The target is LmbE family protein, from Actinomycetes, and the binder is a nanobody; numbering is sequential along each chain.

Target sequence: MAAQLLPIPTDWQTALVLVAHPDDPEYGMAAAVARWTGEGRRVVYALASSGERGIEGLSPAECGPLREAEQRASASIVGVDEVEFWGFPDSDIRNVPELRAKIAETVERFRPQVIVSLFGGPEWAPGMPNQRDHMEFAAAVLDAYDALESPPPWLFENGPAATHGVDVEDQIDTAVHALAAHDRYLSVLDPDTPVLDQARAQIEMATAPRTDDPHGHVAGFELKRGHTG

Starting nanobody sequence: EVQLVESGGGLVQPGGSLRLSCAASGYTIGISTMGWYRQAPGKGREFVAAISRGGSTKYADSVKGRFTISRDNSKNTVYLQMNSLRAEDTAVYYCAALNDALPGQIYWGQGTQVTVSS

Structure prediction before any mutation:
């Protein structure tokens, strides 16, 4: 039996979303981001790469700028005005001092109370492995956080072992459009399905009601650092 | 609505074979890693087999060499061929989908019963 999720803390103004590739915020986080920005909070996206190896048939030089533009369009839909791309290599992100320093510098510059990042464990479920870029990036986020002198109060990961949730029933359509903003990416991924239909199916699957709350759509997060309650 | 519907379960004698199917609707499996899991009475869910978007397979040690996972994206269906069945394979078998293109959100099917008994 799954335990009921705790609510995300509400006494904060700035969140920093740290992810590896374009579209990482959209499936598991963007509905929650839309809710937070709609409540008047500031959310900043920082991406390690531009996803430049993610579209078959395009060179990294062609793909990177395209996917950056899609991510910025997506961010705008959910009320995020600030999006950074750090230029670490897609498909080869490593937990190295350069990456950890970039994370620390970015955290100190924006001074968030909440960090939201990727699931870093080895498997989403037994036998369903996590991708290496996500594991390396998540480890770098945790290592950089642990080395900070004055770390933000809370660090969450969006992943399968959620401890906290955000009620997102009213933000599903916004999250669908945010994912659909990755137009060229989704068109190549599934060329036989209209982009908006692809996005709706994925967002509805990602936010499906939990067994213990069948009436609501929830974005789930695992508290990795800090305390709630 | 996204649905993963398993079929092909049933009663079979030790040493027998079954083929499970998982048909997806409202969801294109071609963008996912697909998997089979099982749950015996009083036990937790156990990994059986997975097949990546590109066709690479992984199996639990207990079924390796006896079970084969495959996919047919044109039919939006994933299969589990189970040979040389044993009593310990008795379980409800679940299909699962993990969207490879996005941070993992796993969708589970309803399950189909496999009973291996003499």
């Amino acid at each position: 039996m799954a335990a009921q999720l705790l609510p995300i803390p509400t006494d904060w103004q700035t969140a920093l979303v740290l992810v590896a590739h374009p579209d990482d915020p959209e499936y598991g986080m963007a509905a929650a981001v839309a809710r937070w920005t709609g409540e008047g909070r500031r959310v900043v996206y920082a991406l390690a790469s531009s996803g430049e190896r993610g579209i078959e048939g395009l060179s990294p030089a062609e793909c990177g700028p395209l996917r950056e533009a899609e991510q910025r369009a997506s961010a705008s839909i959910v009320g995020v005005d600030e999006v950074e791309f750090w230029g670490f290599p897609d498909s080869d992100i490593r937990n190295v001092p350069e990456l950890r320093a970039k994370i620390a510098e970015t955290v100190e510059r924006f001074r968030p109370q909440v960090i939201v990042s990727l699931f870093g464990g080895p498997e989403w479920a037994p036998g369903m492995p996590n991708q290496r870029d996500h594991m390396e990036f998540a480890a770098a986020v945790l290592d950089a956080y642990d080395a900070l002198e004055s770390p933000p109060p809370w660090l969450f990961e969006n992943g399968p072992a959620a401890t906290h949730g955000v009620d997102v029933e009213d933000q599903i359509d916004t999250a669908v459009h945010a994912l659909a903003a990755h137009d060229r990416y989704l068109s190549v991924l599934d060329p036989d399905t209209p982009v908006l239909d692809q996005a709706r199916a994925q967002i509805e699957m990602a936010t499906a009601p939990r067994t213990d709350d069948p009436h609501g759509h929830v974005a789930g997060f695992e508290l990795k650092r800090g305390h709630t309650g | 609505e996204v649905q993963l519907v398993e079929s092909g379960g049933g009663l079979v004698q030790p040493g027998g074979s079954l083929r499970l199917s998982c048909a997806a609707s409202g969801y294109t499996i071609g963008i996912s890693t697909m998997g089979w899991y099982r749950q015996a009475p009083g036990k937790g869910r156990e990994f059986v087999a997975a097949i990546s978007r590109g066709g690479s397979t992984k199996y639990a040690d207990s079924v390796k060499g006896r079970f084969t996972i495959s996919r047919d994206n044109s039919k939006n269906t994933v299969y589990l061929q189970m040979n040389s069945l044993r009593a310990e394979d008795t379980a409800v078998y679940y299909c699962a989908a993990l969207n490879d293109a996005l941070p993992g959100q796993i969708y589970w099917g309803q399950g189909t019963q496999v009973t291996v008994s003499s």

Every structure and every effect described here is computed by a model, and no experiment has confirmed any of them.

## Trial 1: Y107F

The substitution Y107F, in CDR3, is predicted to be severely harmful, so the starting design remains the parent. In the parent, the binder's Tyr107 packs against the target's Met205. With Phe107 the model finds no reliable placement for the binder, so there are no new contacts to compare. Phenylalanine keeps the ring and loses only the hydroxyl, and the listed contact does not explain so large a drop.

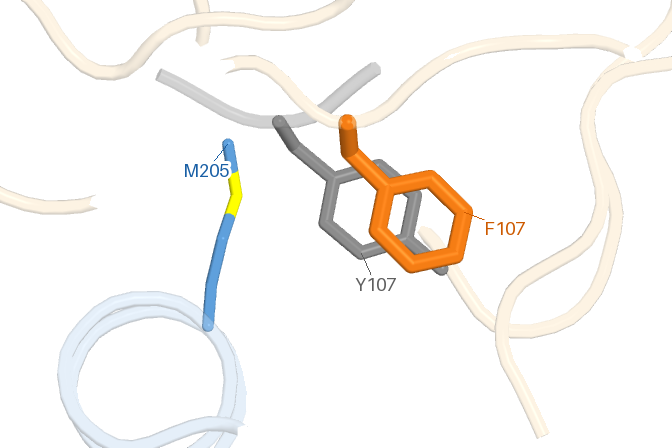
Close-up of Y107F, with the old side chain in gray, the new one in orange and the target's Met205 in blue. Each close-up shows one of several predicted models, with close polar atoms joined by dashes; only those that persist from model to model count as bonds in the text.

## Trial 2: G35S and A97G

Two substitutions are made together, G35S in CDR1 and A97G in CDR3. The pair is predicted to be severely damaging, and the parent is unchanged. Both original residues lie beside the target's Met128 and make only slight contact with it. The variant has no dependable modelled pose. These faint contacts do not explain the result, and the pair alone cannot show which change matters.

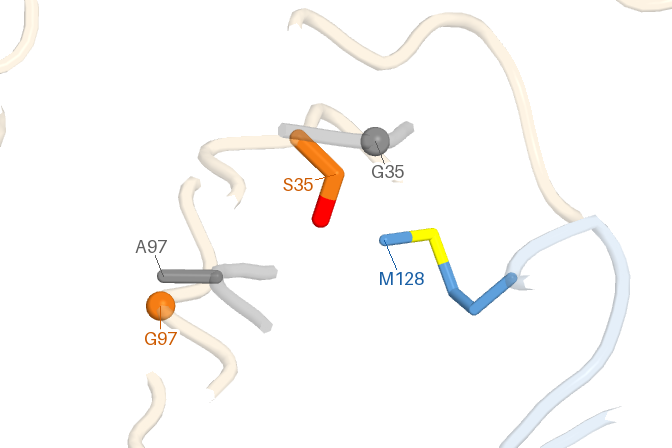
Close-up of G35S and A97G near the target's Met128.

## Trial 3: N99L and G104Y

This trial joins N99L and G104Y, both in CDR3. Together they are predicted to be highly damaging, and the parent stays as it is. Binder Asn99 hydrogen-bonds to the target's Gln202, while Gly104 just grazes Trp124. The model cannot place the variant with confidence. One likely factor is that leucine's side chain cannot hydrogen-bond to Gln202, but the bulky tyrosine arrives at the same time, so the cause stays open.

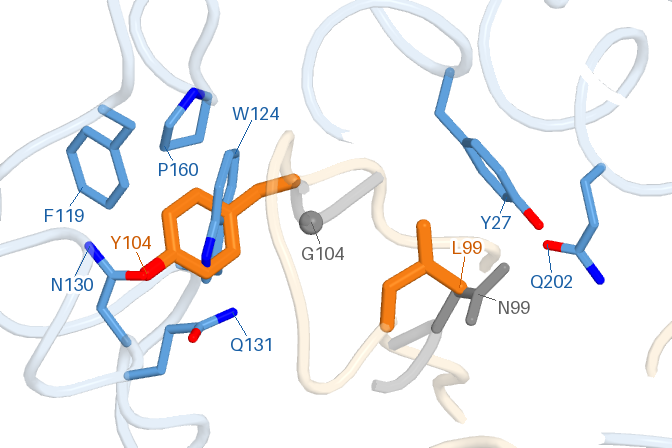
Close-up of N99L and G104Y, laid onto the earlier design's pose, with target residues including Trp124 and Gln202.

## Trial 4: A96S

A96S, in CDR3, is a small change that adds one hydroxyl, and it is predicted to be severely harmful. The parent does not change. Ala96 sits at the edge of the target's Met128 with little contact, and with Ser96 the predicted placement becomes unreliable. Nothing in the contacts accounts for the size of this loss.

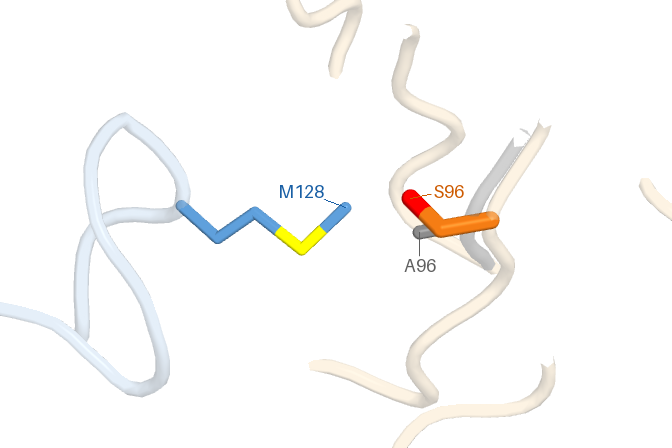
Close-up of A96S near the target's Met128.

## Trial 5: A97F and G104F

Here A97F and G104F place two phenylalanines in CDR3. The combination is predicted to be severely damaging, so the parent is kept. Ala97 lies lightly against the target's Met128 and Gly104 against Trp124. No trustworthy pose emerges for the variant. The added bulk may not fit where such small residues sit, though the trial does not separate the two positions.

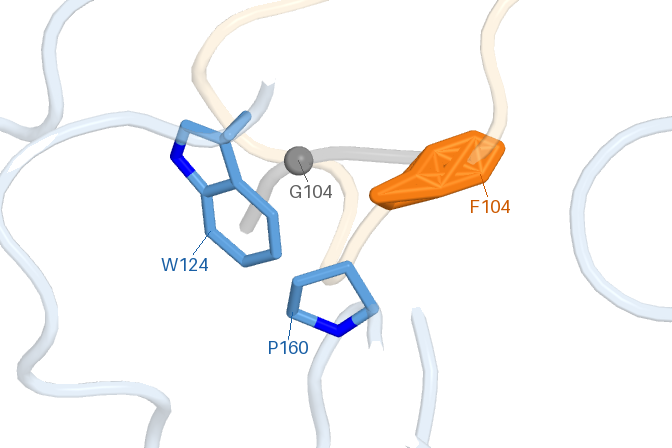
Close-up of G104F, with the target's Trp124 and Pro160.

## Trial 6: P103K

P103K, in CDR3, is predicted to be helpful, and the variant becomes the new parent. Pro103 packs on the target's Trp124. Lys103 instead forms salt bridges with Asp23 and Asp24 and packs on the target's Tyr27 and His134. Elsewhere, binder Val2 gains packing and a backbone hydrogen bond with Glu204, while Tyr37 stops packing on Pro126. The likely reason is charge: a positive lysine suits two negative aspartates.

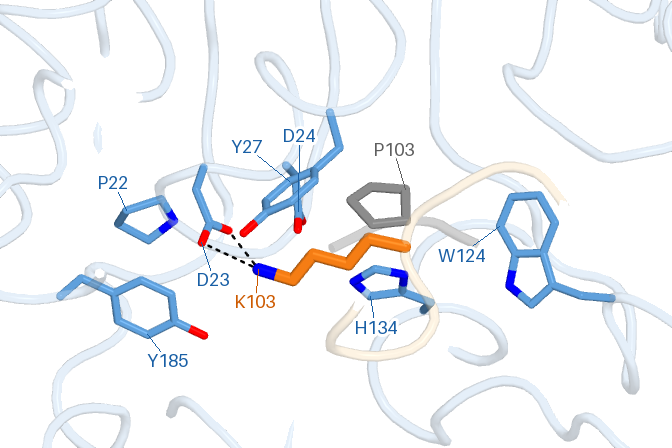
Close-up of P103K, with target residues including Asp23, Asp24, Tyr27 and His134.

## Trial 7: G35S

G35S now appears alone, on the parent carrying Lys103. It is predicted to be severely harmful, and the parent stands. Gly35 again has only marginal contact with the target's Met128, and the serine variant again lacks a confident placement. This substitution is therefore costly by itself in this background, which leaves the contribution of A97G in the earlier pair unknown. The contacts do not reveal why.

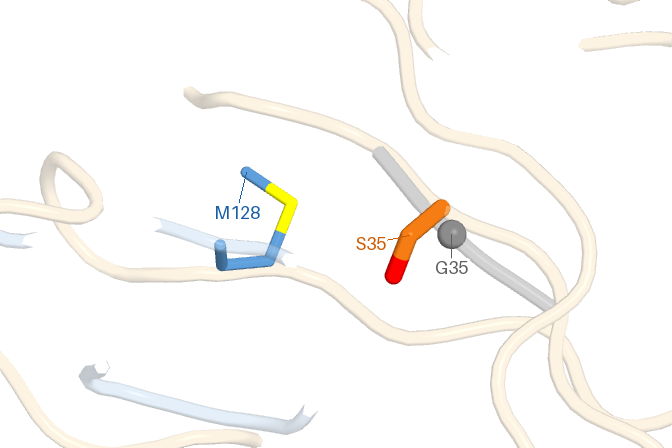
Close-up of G35S near the target's Met128.

## Trial 8: L102G and I106S

L102G and I106S, both in CDR3, are tried together and predicted to be harmful, so the parent is retained. Leu102 has no stable target contact, and Gly102 only skims Trp124, Gly159 and Pro160. Ile106 packs on the target's Ala125, whereas Ser106 has just a light touch on Met205. The pose also shifts: binder Ile31 gains contacts with Ala201 and Gln202, and Val2 loses its contacts with Ala201 and Glu204. Losing greasy surface at position 106 may contribute, but the two changes are not separated.

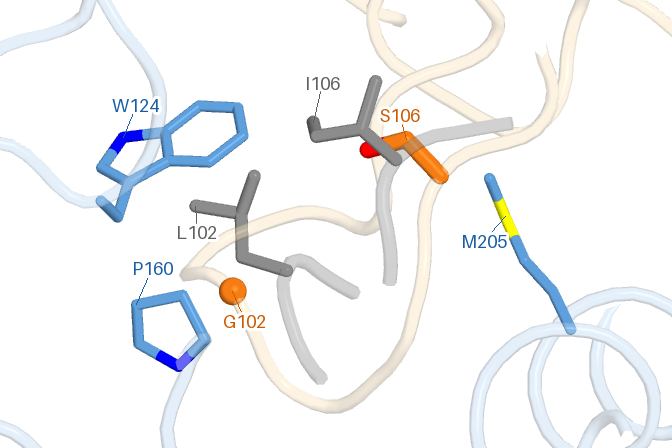
Close-up of L102G and I106S, with the old binder laid onto the new pose and the target's Trp124, Pro160 and Met205 drawn.

## Trial 9: L98N and L102K

The CDR3 substitutions L98N and L102K come as a pair. They are predicted to be advantageous, and both carry forward into the new parent. Leu98 packs on the target's Trp124 and Met128; Asn98 keeps only the Met128 contact. Leu102 has no lasting contact, but Lys102 forms a salt bridge with Asp23 and packs on it and on the target's Tyr27, despite lying near the like-charged Arg67. Binder Ile106 also gains packing on Met128. The new charge pairing is a plausible source of the gain, though the pair does not isolate it.

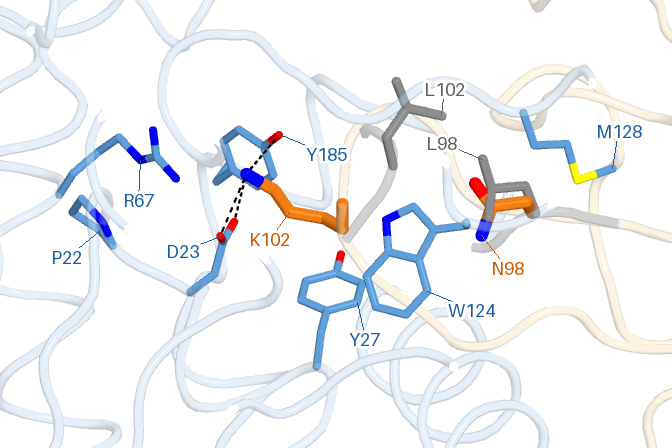
Close-up of L98N and L102K, with the old binder laid onto the new pose and target residues including Asp23, Tyr27, Arg67 and Met128.

## Trial 10: Y27P

Y27P, in the binder's CDR1, is predicted to be harmful, and the parent is kept. Tyr27 packs on the target's Met205, while Pro27 packs on Asp190 in a shifted pose. Binder Thr33 gains packing on Pro129 and Lys58 gains a salt bridge with Glu123, but Val2 loses its contacts with Ala201, Glu204 and Met205. Proline lacks the broad aromatic ring that tyrosine offers to methionine, which may explain part of the loss.

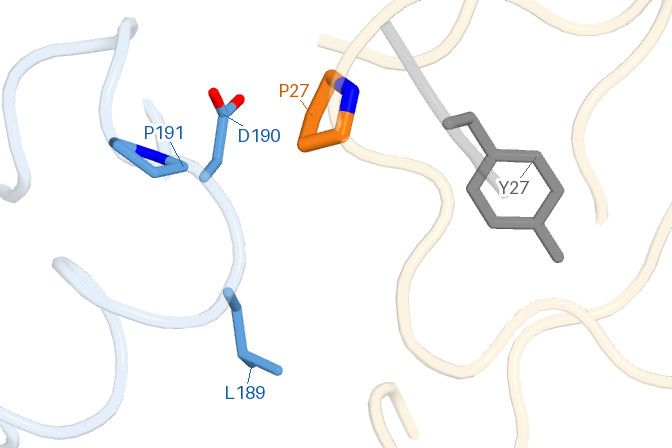
Close-up of Y27P, with the old binder laid onto the new pose and the target's Leu189, Asp190 and Pro191 drawn.

## Trial 11: K103G

K103G changes CDR3 position 103 again. It is predicted to be strongly advantageous, and the variant becomes the parent. Lys103 has a salt bridge with Asp24 and packs on the target's Trp124 and His134; Gly103 makes only glancing contacts. In exchange, the backbones of binder Asp100 and Gly104 hydrogen-bond to Gln131 and Asn158, and Ala101 packs on Asn130. Ile106 loses packing on Ala125 and Met128. Glycine's small size may give the neighboring residues room to make these contacts.

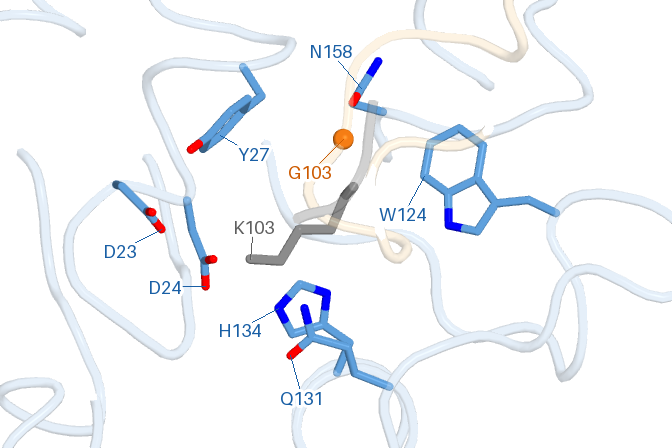
Close-up of K103G, with target residues including Asp24, Trp124, Gln131, His134 and Asn158.

## Trial 12: K102H

K102H, in CDR3, is predicted to be severely damaging, so the parent remains. Lys102 forms a salt bridge with Asp23, packs on the target's Tyr27 and hydrogen-bonds to Tyr185. His102 hydrogen-bonds to that Tyr27 and packs on both tyrosines, but the salt bridge is gone. The nearby contacts of Asp100 with Gln131 and Ala101 with Asn130 also disappear. Histidine is usually mostly uncharged near neutral pH, so it is probably a weaker partner for aspartate.

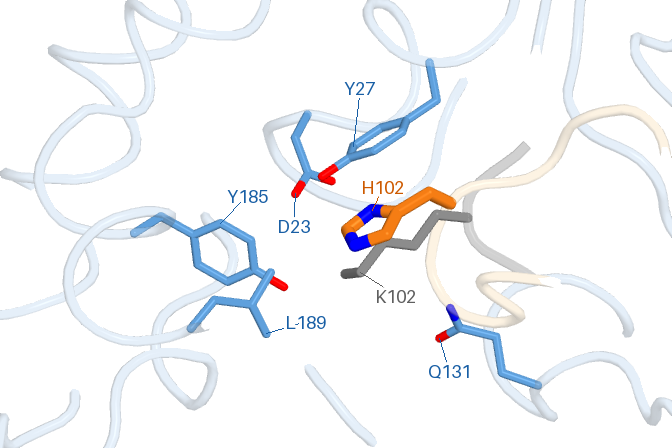
Close-up of K102H, with target residues including Asp23, Tyr27 and Tyr185.

## Trial 13: K102P

With K102P, the same position receives a proline. The effect is predicted to be severely harmful, and the parent is unchanged. Pro102 packs on the target's Asp24 and His134 but replaces neither the salt bridge with Asp23 nor the hydrogen bond to Tyr185. Ile106 regains packing on Ala125 and Met128, yet the backbone hydrogen bonds of Asp100 and Gly104 are lost. Proline has no charge to offer Asp23, a likely part of the cost.

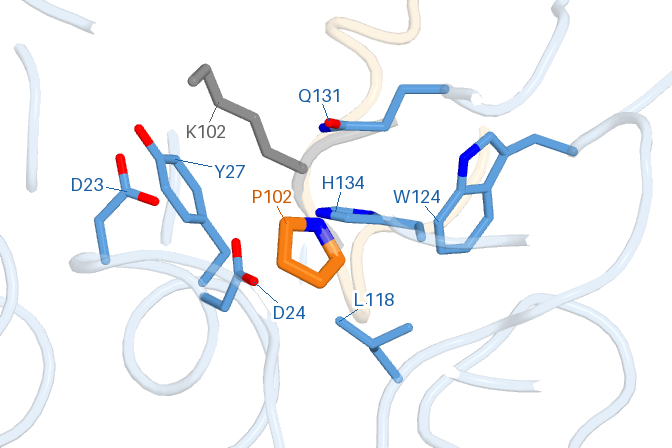
Close-up of K102P, with target residues including Asp23, Asp24, Tyr27 and His134.

## Trial 14: G104N

G104N, in CDR3, is predicted to be severely damaging, and the parent holds. Gly104 makes a backbone hydrogen bond to the target's Asn158. Asn104 packs on the target's Tyr27 instead, and that hydrogen bond is absent. Farther away, Val2 loses its contacts with Glu204 and Tyr37 its packing on Ala125. The added side chain may take up space that glycine leaves free.

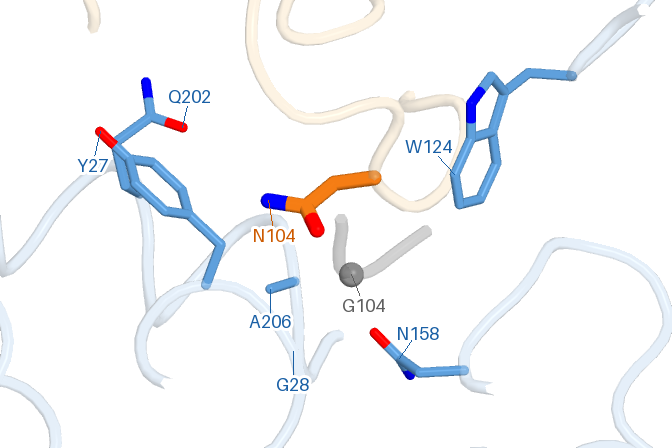
Close-up of G104N, with target residues including Tyr27 and Asn158.

## Trial 15: G104K

G104K puts a long, charged side chain at the same position. It is predicted to be severely harmful, and the parent is not replaced. Lys104 forms salt bridges with Asp23 and Asp24 and packs on several residues, including the target's Tyr27 and Trp124. Yet the pose shifts, the backbone hydrogen bond to Asn158 goes, and Val2 loses contacts with Glu204 and Met205. As with asparagine, the size of the side chain may be the problem, and here the new charge pairing does not make up for it.

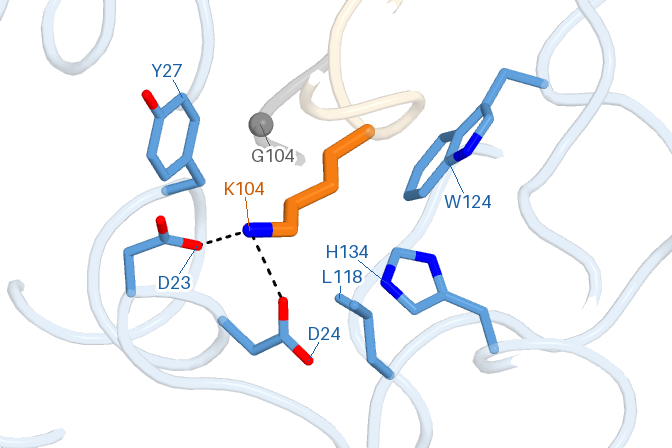
Close-up of G104K, with the old binder laid onto the new pose and target residues including Asp23, Asp24, Tyr27 and Trp124.

## The overall best design

The best design is the parent from Trial 11. It differs from the start by L98N, L102K and P103G, and is predicted to be far better than the starting design.

Final nanobody sequence: EVQLVESGGGLVQPGGSLRLSCAASGYTIGISTMGWYRQAPGKGREFVAAISRGGSTKYADSVKGRFTISRDNSKNTVYLQMNSLRAEDTAVYYCAANNDAKGGQIYWGQGTQVTVSS

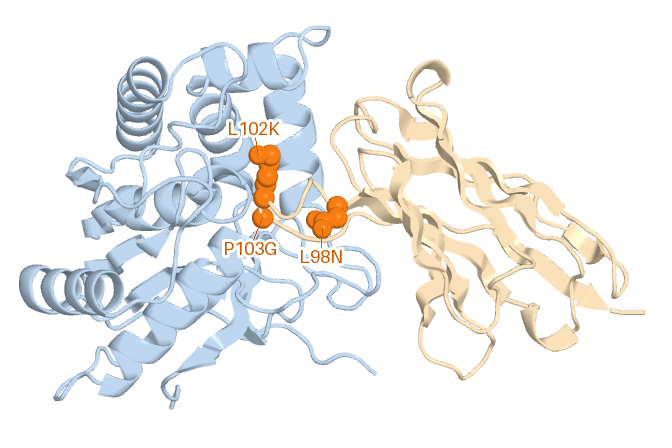
The whole final complex, with the target in pale blue, the binder in pale orange and the side chains that differ from the start as orange spheres.

## What this target wants from a binder

The predictions favor a CDR3 that meets the target's acidic Asp23 with a lysine at position 102. Histidine and proline there are both predicted to be much worse. Positive charge helps only in the right place: lysine at 103 beats proline, glycine at 103 then beats lysine, and lysine at 104 is costly despite its salt bridges.

Position 104 favors glycine. Asparagine and lysine fail there singly, and tyrosine and phenylalanine fail in pairs, so side chains at this position are best avoided. Serine is also best avoided at 35 and 96, although the contacts do not say why.

Tyrosines suit the surface around the target's Met205: Tyr107 does not tolerate phenylalanine, and Tyr27 does not tolerate proline. Asn99, which hydrogen-bonds to Gln202, and the greasy Ile106 beside Trp124 look worth keeping, but each was changed only alongside another residue. The same doubt covers asparagine at 98 and the small alanine at 97.

Other positions carry modelled contacts but were never varied. Thr28 hydrogen-bonds to Asp190 and Thr193, Tyr37 and Phe47 pack around Ala125 to Gly127, and Gln105 hydrogen-bonds near Met205 to Arg210. Keeping them is the cautious choice, not a tested rule.